# Designing a minibinder for a Panagrolaimus SleB domain protein

The target is the cell wall hydrolase SleB domain-containing protein from Panagrolaimus.

Target sequence: MPIYDVDDHDLDILRKTVFMEARGESADGQAAVVYVIVTRARLNKSYWGGSKIADVCLKPGQFECWNSSTNIDTQSQEYKNVENIVNDVIFYNEAFKEHDDGSDHYNNPDKEGYREWTNNCDKTKKIGGYQFYKTKPGF

Starting binder: DDEELRAILALLEVLAEADDISPDSLRRVMRKLVRYYKRLRSEGGGSDRDRARRIFRKAMRYYERLYLKVRRRRRRRRRR

This is the structural model for those sequences.
């Protein structure tokens, strides 16, 4: 305890990533996105940026929100809500533990539709506009 | 209900002032926060639930600061 070894930089980048990816989603949706990121860090794949949470978030091509200059109002209530959800997952894992289900991908199928990579995954759950996926064994 | 949170915050404050903060002390604080949060989710509603949620968030911010302080100190000791 705690389950995750994080530093200040990891927390800063994680909060901003979840904010930009899921600011309009529910607490459950935001928590599920956090669990996708920490699952990738745990699986430690080079194509996802390795085992450090900040590196997972910043891996080129994985989270498009980092490709653009975006002003983040860290004093906004939306950001503070995301901050709370990230802290709940990282430090108090029990609050949203149902979302620690091995999901390593998500998308918005209403906006993005079918993608080739979804053929390599099993659907795990849908929360709001987001569909979550777990990579099939052997892929 | 406020009394348990005040006890948790007092413990966090004592740990913040201690010269030698142990990982075991952090685990004990986290167990108290978990018990409090579980009770919060099973009880109350409306304004009582909202107040308790705000109090929990204050305690979690203290815990984060303490965790990072202990983590930084432990990493420096390992890098000799």
């Amino acid at each position: 305890m705690p389950i995750y070894d994080v530093d200040d930089h990891d927390l800063d980048i994680l909060r901003k990533t979840v904010f930009m990816e899921a600011r309009g989603e529910s607490a459950d949706g935001q928590a599920a996105v956090v669990y996708v990121i920490v699952t990738r860090a745990r699986l430690n794949k080079s194509y996802w940026g390795g085992s450090k949470i900040a590196d997972v978030c910043l891996k080129p091509g994985q989270f498009e929100c980092w490709n653009s200059s975006t002003n983040i109002d860290t004093q906004s209530q939306e950001y503070k809500n995301v901050e709370n959800i990230v802290n709940d997952v990282i430090f108090y894992n029990e609050a949203f533990k149902e979302h620690d289900d091995g999901s390593d991908h998500y998308n918005n199928p209403d906006k993005e539709g079918y993608r080739e990579w979804t053929n390599n995954c099993d659907k795990t759950k849908k929360i709001g506009g987001y569909q979550f996926y777990k990579t099939k064994p052997g892929f | 209900d406020d009394e348990e949170l005040r006890a948790i915050l007092a413990l966090l404050e004592v740990l913040a002032e201690a010269d030698d903060i142990s990982p075991d002390s952090l685990r004990r604080v986290m167990r108290k926060l978990v018990r409090y949060y579980k009770r919060l989710r099973s009880e109350g509603g409306g304004s009582d639930r909202d107040r308790a949620r705000r109090i929990f968030r204050k305690a979690m911010r203290y815990y984060e600061r303490l965790y990072l302080k202990v983590r930084r100190r432990r990493r420096r000791r390992r890098r000799r």

Every structure and ranking here comes from computer prediction, and none has been tested at the bench.

## Round 1

What do the binder swaps Glu64Pro and Tyr67His, both in helix 3, do to the design?

It ranks far lower than the parent sequence, the best design so far, and cannot be placed reliably on the target. In the parent, Glu64 forms a salt bridge with the target's Arg15 and a hydrogen bond with Asn87, while Tyr67 lies against Pro2, Val6 and Phe91. Proline probably disturbs the helix as well as removing the charge, and histidine offers a smaller ring.

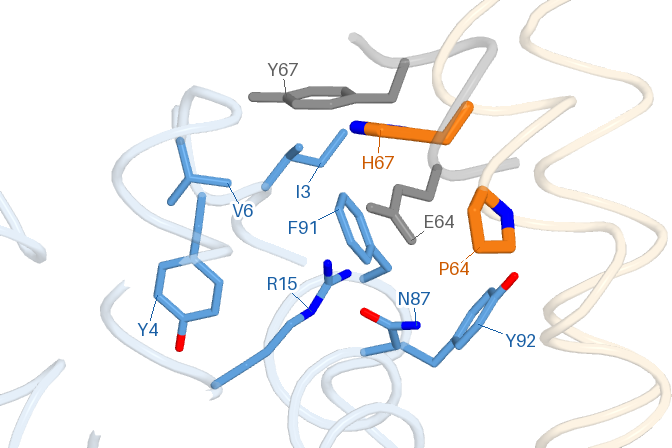
Glu64Pro and Tyr67His near the target's Val6, Arg15, Asn87 and Phe91, with old side chains gray, new ones orange and target residues blue. The close-ups each come from a single predicted structure, whose polar contacts are dashed; only those that persist from model to model count as bonds in the text.

## Round 2

How does the binder fare with Arg41Gln in helix 2 and Arg57Ile in helix 3?

It ranks lower, with no dependable binding pose. Arg41 only grazes the target's Ala95, but Arg57 rests on Asn84 and pairs with Asp88. Isoleucine cannot offer that carboxylate a polar partner, which may be the greater loss.

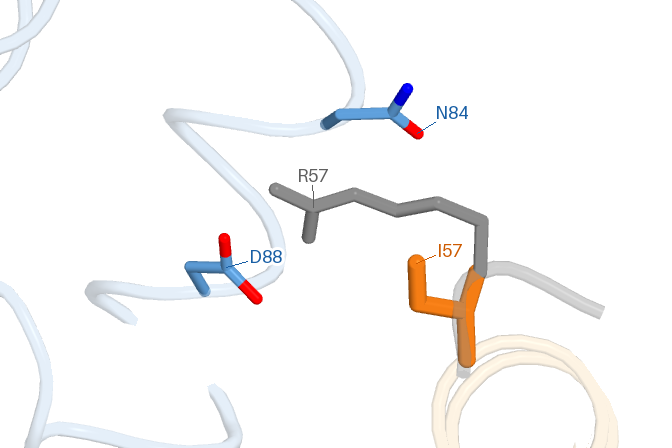
Arg57Ile beside the target's Asn84 and Asp88.

## Round 3

What if Glu64Tyr is combined with Leu68Arg?

The parent sequence ranks higher, and the variant's position is uncertain. Tyrosine gives up the negative charge facing the target's Arg15. Leu68 fits against the target's Asp7, Asp8 and Leu11, and although arginine might suit the aspartates, it is a less natural neighbour for leucine.

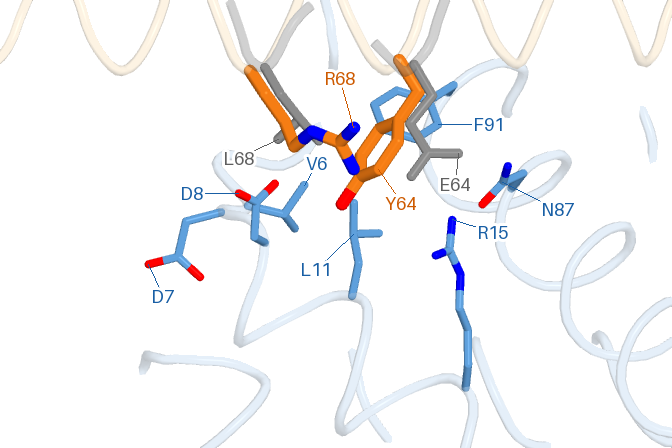
Glu64Tyr and Leu68Arg, overlaid on the parent's pose, with the target's Asp7, Asp8, Leu11 and Arg15.

## Round 4

Where do Tyr63Trp and Arg72Asn leave the design?

They leave it ranked lower, without a trustworthy pose. Tyr63 leans on the target's Phe91, where a larger ring may fit poorly. Arg72 forms a salt bridge with the target's Asp8 that short, neutral asparagine cannot reproduce. Either swap could be responsible.

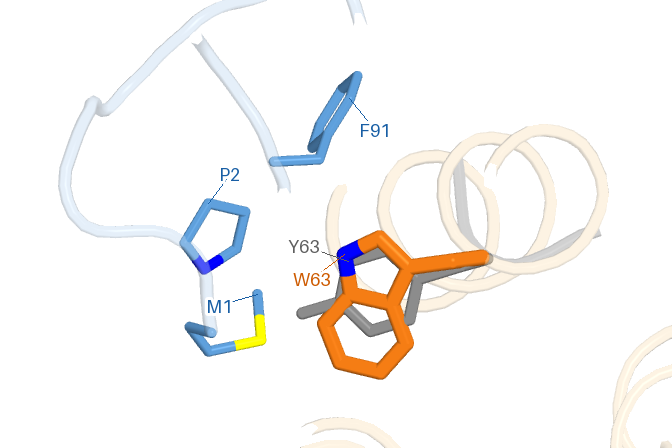
Tyr63Trp near the target's Met1, Pro2 and Phe91.

## Round 5

What comes of adding aromatic rings through Val34Phe and Met60Phe?

This pair ranks lower, and the model cannot settle on a complex. Val34, in helix 2, touches the target's Tyr92, and Met60, in helix 3, touches Phe91. Aromatic rings often pack well together, but these bulky replacements may crowd the interface.

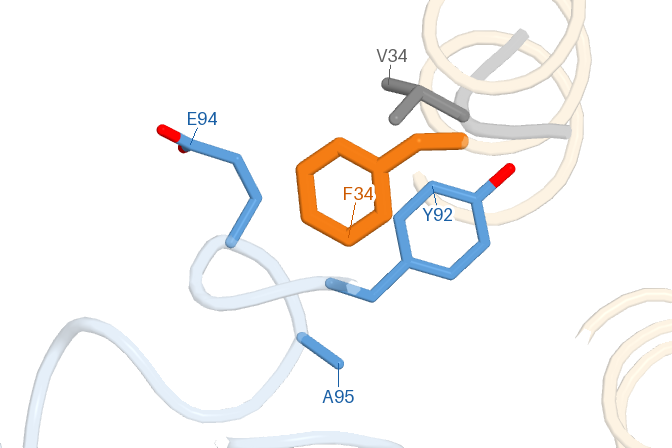
Val34Phe with the target's Tyr92, Glu94 and Ala95.

## Round 6

How do Tyr67Lys and Arg71Ile affect the ranking?

The design ranks lower and has no well-defined pose. Both original residues hydrogen-bond to the backbone near the target's N-terminus, and Arg71 also forms a salt bridge with Asp5. Lysine lacks the ring that covers the target's Pro2, Val6 and Phe91, and isoleucine has no polar tip, so the hold on this loop probably suffers.

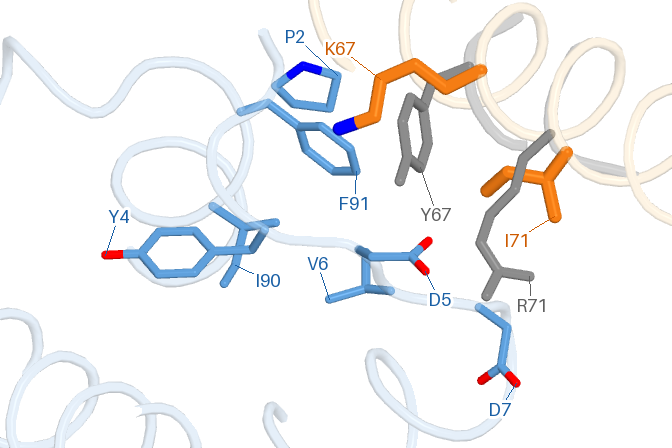
Tyr67Lys and Arg71Ile, superimposed on the parent's pose, near the target's Pro2, Asp5, Val6 and Phe91.

## Round 7

What happens with Tyr37Pro and Glu64Trp?

The variant ranks lower, and its placement is unreliable. Tyr37 lies against the target's Tyr92 and Ala95; proline removes that ring and may kink helix 2. Tryptophan at 64 is large and uncharged, so it cannot replace the salt bridge to the target's Arg15.

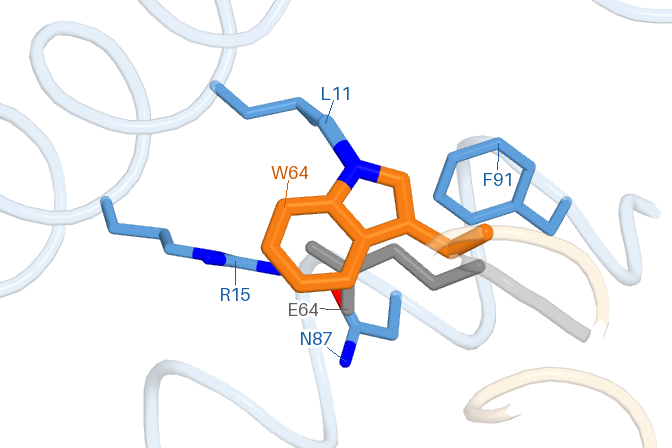
Glu64Trp among the target's Leu11, Arg15, Asn87 and Phe91.

## Round 8

How does Glu64Thr perform alongside Leu68Phe?

Together they rank lower, with no convincing pose. Threonine is polar but neutral, and probably too short to reach the target's Arg15 and Asn87 as glutamate does. Phenylalanine keeps position 68 hydrophobic but changes the shape presented to the target's Asp7, Asp8 and Leu11.

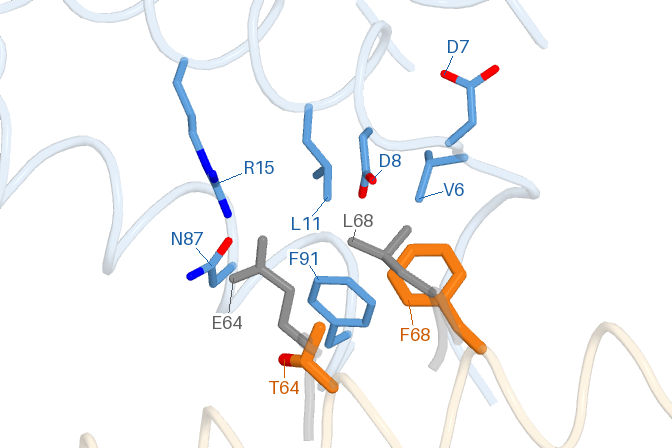
Glu64Thr and Leu68Phe facing the target's Asp7, Asp8, Leu11, Arg15 and Asn87.

## Round 9

What is the effect of Tyr63Arg with Arg71Asn?

The result ranks lower, and how it would sit on the target is unclear. Arginine at 63 puts a charge where a ring meets the target's Phe91. Asparagine at 71 can still make hydrogen bonds, but lacks the charge and reach with which arginine engages the target's Asp5 and Val6 backbone.

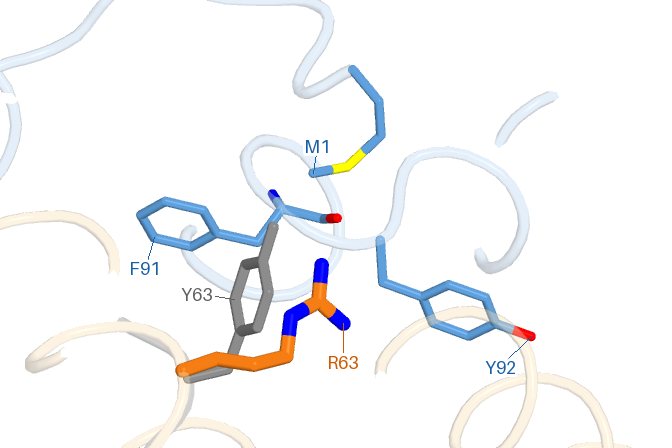
Tyr63Arg, laid over the parent's pose, with the target's Met1, Phe91 and Tyr92.

## Round 10

What do Arg57His and Glu64Lys bring?

They bring a lower ranking and an uncertain pose. Lysine reverses the charge facing the target's Arg15, so repulsion is a plausible cause. Histidine at 57 is shorter than arginine but could still hydrogen-bond to the target's Asp88, and this pairing cannot reveal its separate effect.

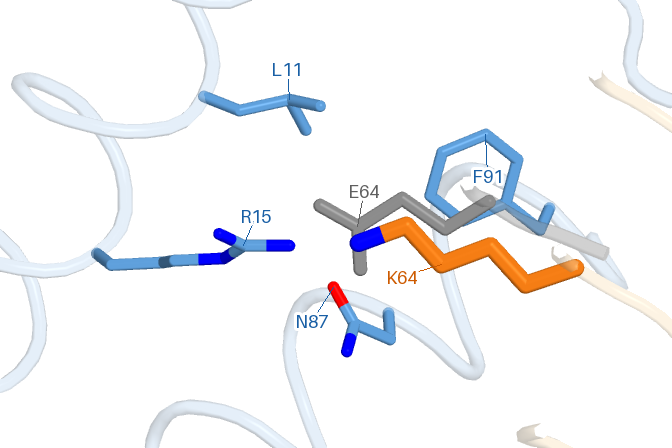
Glu64Lys near the target's Leu11, Arg15, Asn87 and Phe91.

## Round 11

How does the design respond to Tyr67Ser and Arg75Pro?

It ranks far lower, and no reliable complex emerges. Serine keeps a hydroxyl but loses the ring that spans the target's Pro2, Val6 and Phe91. Arg75 has no consistent contact with the target, though proline there could distort the end of helix 3.

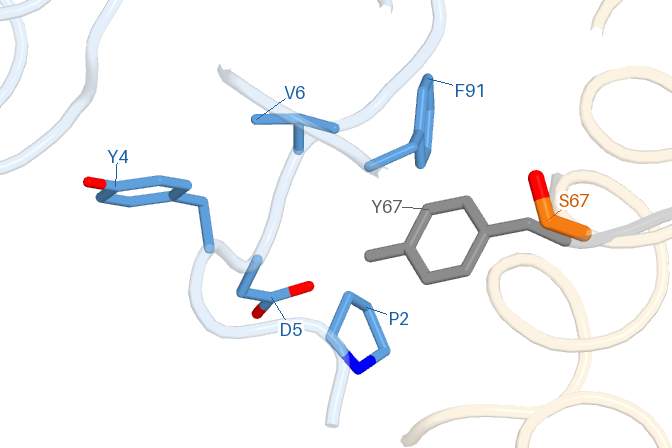
Tyr67Ser, placed on the parent's pose, beside the target's Pro2, Tyr4, Val6 and Phe91.

## Round 12

What follows from Met60Leu and Arg75Lys?

This design ranks far higher and becomes the parent sequence. Where Met60 touches the target's Phe91, Leu60 sits against Asn87, and in helix 2 the binder's Lys38 gains a salt bridge with the target's Glu94. Neither residue at 75 makes steady contact here. Compact, helix-friendly leucine may help the binder seat itself, but neither swap is tested alone.

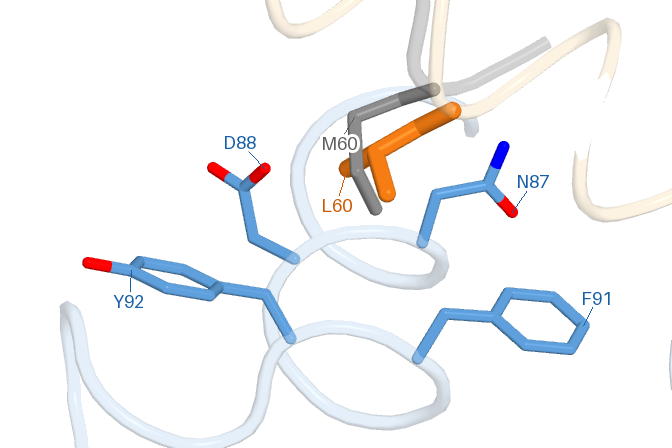
Met60Leu with the target's Asn87, Asp88, Phe91 and Tyr92.

## Round 13

What do Met30Gly in helix 2 and Phe56His in helix 3 do to the new parent?

The variant ranks far lower. Glycine loses Met30's contact with the target's Phe91 and may loosen the helix. His56 stays against the target's Tyr92, as Phe56 does, and adds a hydrogen bond to it. Helix 2 picks up contacts with the target's Glu94 and Ala95, but Arg57 loses its salt bridge with Asp88. The losses seem to outweigh the gains.

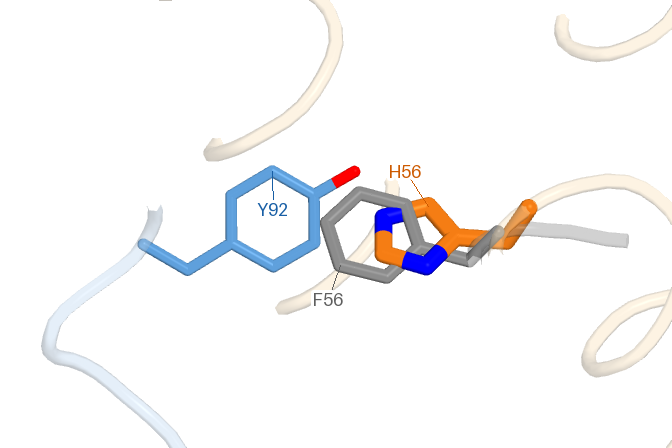
Phe56His beside the target's Tyr92.

## Round 14

How does Tyr36Glu fare together with Arg57His?

The pair ranks far higher, and both swaps enter the parent sequence. His57 keeps arginine's contact with the target's Asn84 and replaces the salt bridge to Asp88 with a hydrogen bond. Position 36, in helix 2, has no regular target contact before or after, so the contacts do not explain so large a gain. Histidine's success here does point to Glu64Lys as the likelier problem in round 10, although the parent differs.

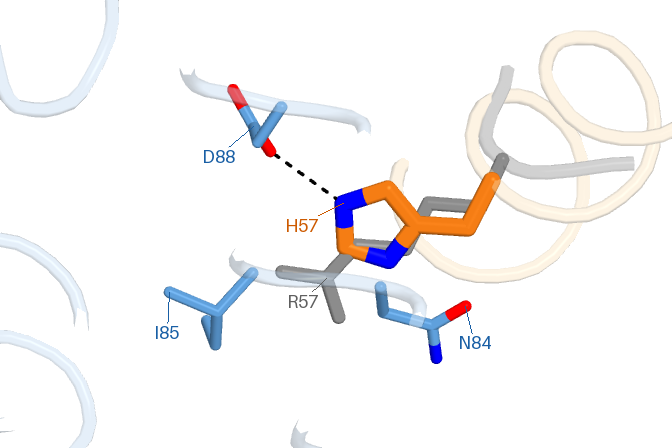
Arg57His near the target's Asn84, Ile85 and Asp88.

## Round 15

What difference do Arg27Thr and Val34Leu make in helix 2?

The design ranks lower, though its contacts hardly change. Thr27 brushes the target's Met1 just as Arg27 does, and Leu34 meets Tyr92 just as Val34 does. The extra bulk at 34 may fit less well, but the contacts give no clear reason.

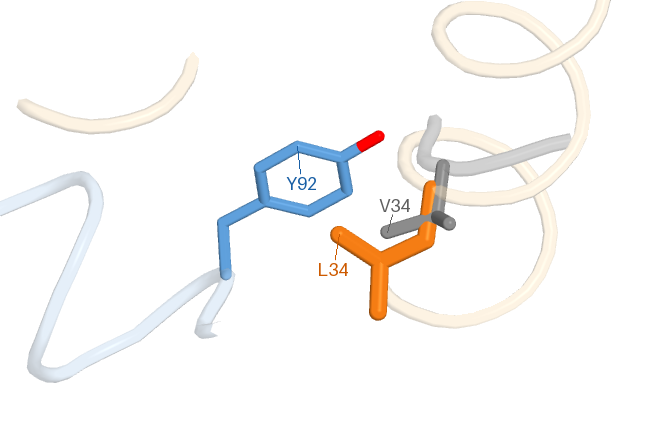
Val34Leu against the target's Tyr92.

## Round 16

Where does the binder land with Lys38Leu and Glu64Arg?

It ranks far lower and can no longer be positioned with confidence. Leucine cannot keep Lys38's salt bridge to the target's Glu94, and arginine at 64 sets a positive charge opposite Arg15. Every design that replaces Glu64 ranks lower than its parent, which suggests glutamate matters, although each also carries another swap.

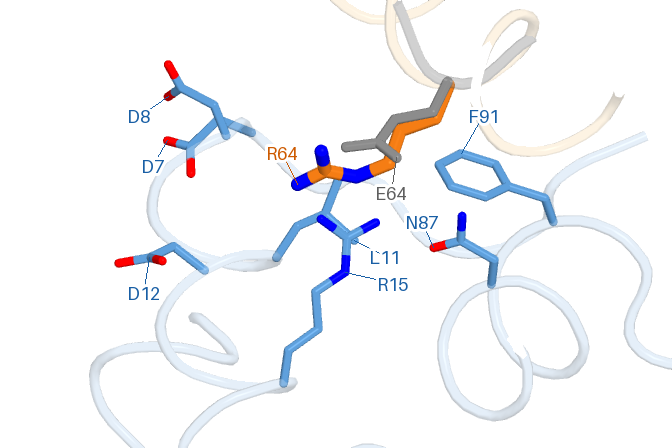
Glu64Arg, overlaid on the parent's pose, near the target's Leu11, Asp12, Arg15 and Asn87.

## Round 17

What happens when Val34Phe is paired with Phe56Tyr?

The ranking is far lower. Both new residues keep contact with the target's Tyr92, while Phe34 also reaches Ala95 and Tyr56 hydrogen-bonds to Asp88. The binder's Arg27 gains hydrogen bonds to the backbone of the target's Phe91 and Tyr92, and Met30 meets Tyr92. However, Tyr37 leaves Tyr92, Lys38 loses Glu94, and His57 loses its bond to Asp88. The larger side chains may be pushing the binder into a less favorable position.

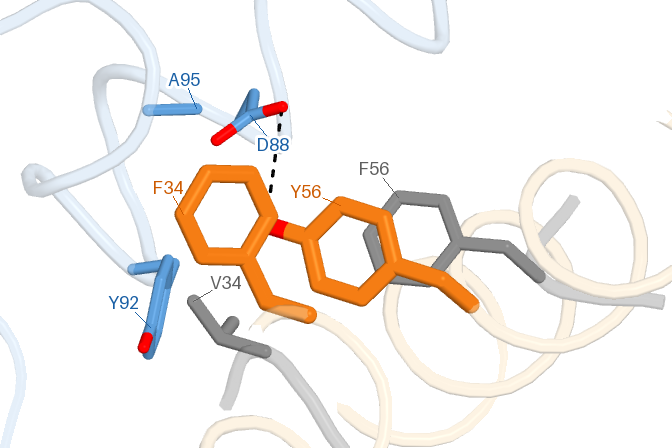
Val34Phe and Phe56Tyr with the target's Asp88, Tyr92 and Ala95, the parent binder laid onto the new pose.

## Round 18

What results from Lys38Glu with Phe56His?

This variant ranks higher, and both swaps are kept. Glu38 gives up the salt bridge with the target's Glu94 and instead rests on Tyr92 and hydrogen-bonds to it. His56 stays against Tyr92 and adds a hydrogen bond to Asp88. The binder's Met30 and Leu33 also close on Tyr92, and Val34 reaches Glu94. A snugger fit around Tyr92 may explain the gain. Since His56 appears here too, Met30Gly looks the likelier cause of the drop in round 13.

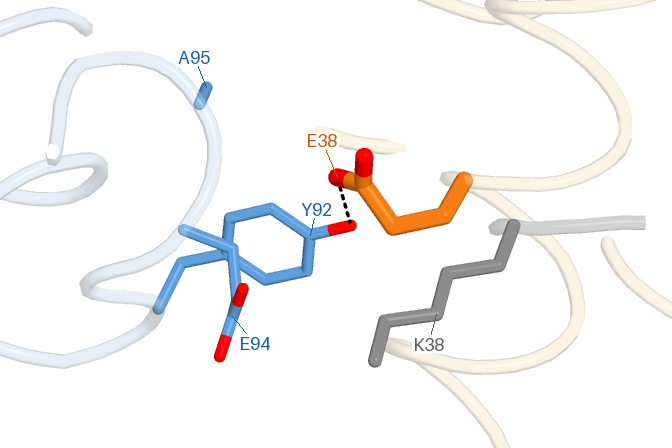
Lys38Glu near the target's Tyr92, Glu94 and Ala95.

## The final design

The best design is the one from round 18, carrying Tyr36Glu, Lys38Glu, Phe56His, Arg57His, Met60Leu and Arg75Lys. It ranks far higher than the starting binder, and its interface is predicted with confidence.

Final binder: DDEELRAILALLEVLAEADDISPDSLRRVMRKLVREYERLRSEGGGSDRDRARRIHHKALRYYERLYLKVRRRRKRRRRR

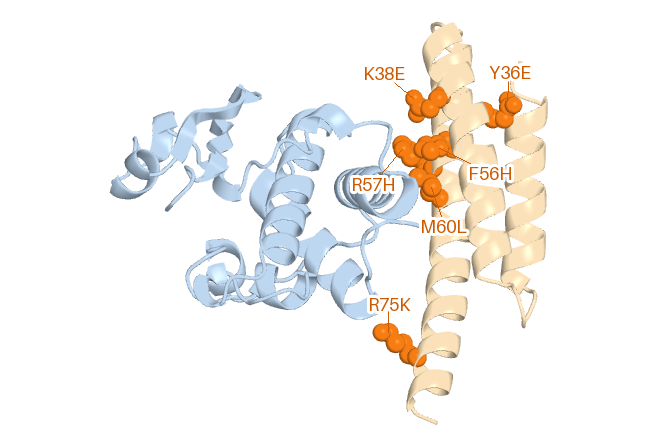
The whole final complex, with the target pale blue, the binder pale orange and side chains that differ from the start as orange spheres.

## What this target wants from a binder

The predictions favor close packing around the target's Phe91 and Tyr92. The binder's Met30, Tyr63 and Tyr67 cover Phe91. Met30, Leu33, Val34, Tyr37, His56 and Leu60 surround Tyr92, and Glu38 hydrogen-bonds to it. Moderate size seems to suit positions 34 and 60.

They also favor polar partners matched to each part of the target: Glu64 for Arg15 and Asn87, and hydrogen-bonding side chains at 56 and 57, here histidines, for Asp88. Along the target's N-terminal stretch, Tyr67 and Arg71 hold the Val6 backbone, Arg71 and Lys75 pair with Asp5 in the final model, and Leu68 fits against Asp7, Asp8 and Leu11.

Because every swap comes with a partner, the warnings are inferences. The predictions disfavor replacing Glu64, Tyr63, Tyr67, Leu68 or Arg71, enlarging Val34, placing phenylalanine at 60, and putting proline or glycine into the contacting helices. They favor keeping these core contacts intact, since new hydrogen bonds can accompany a far lower ranking when established ones are lost.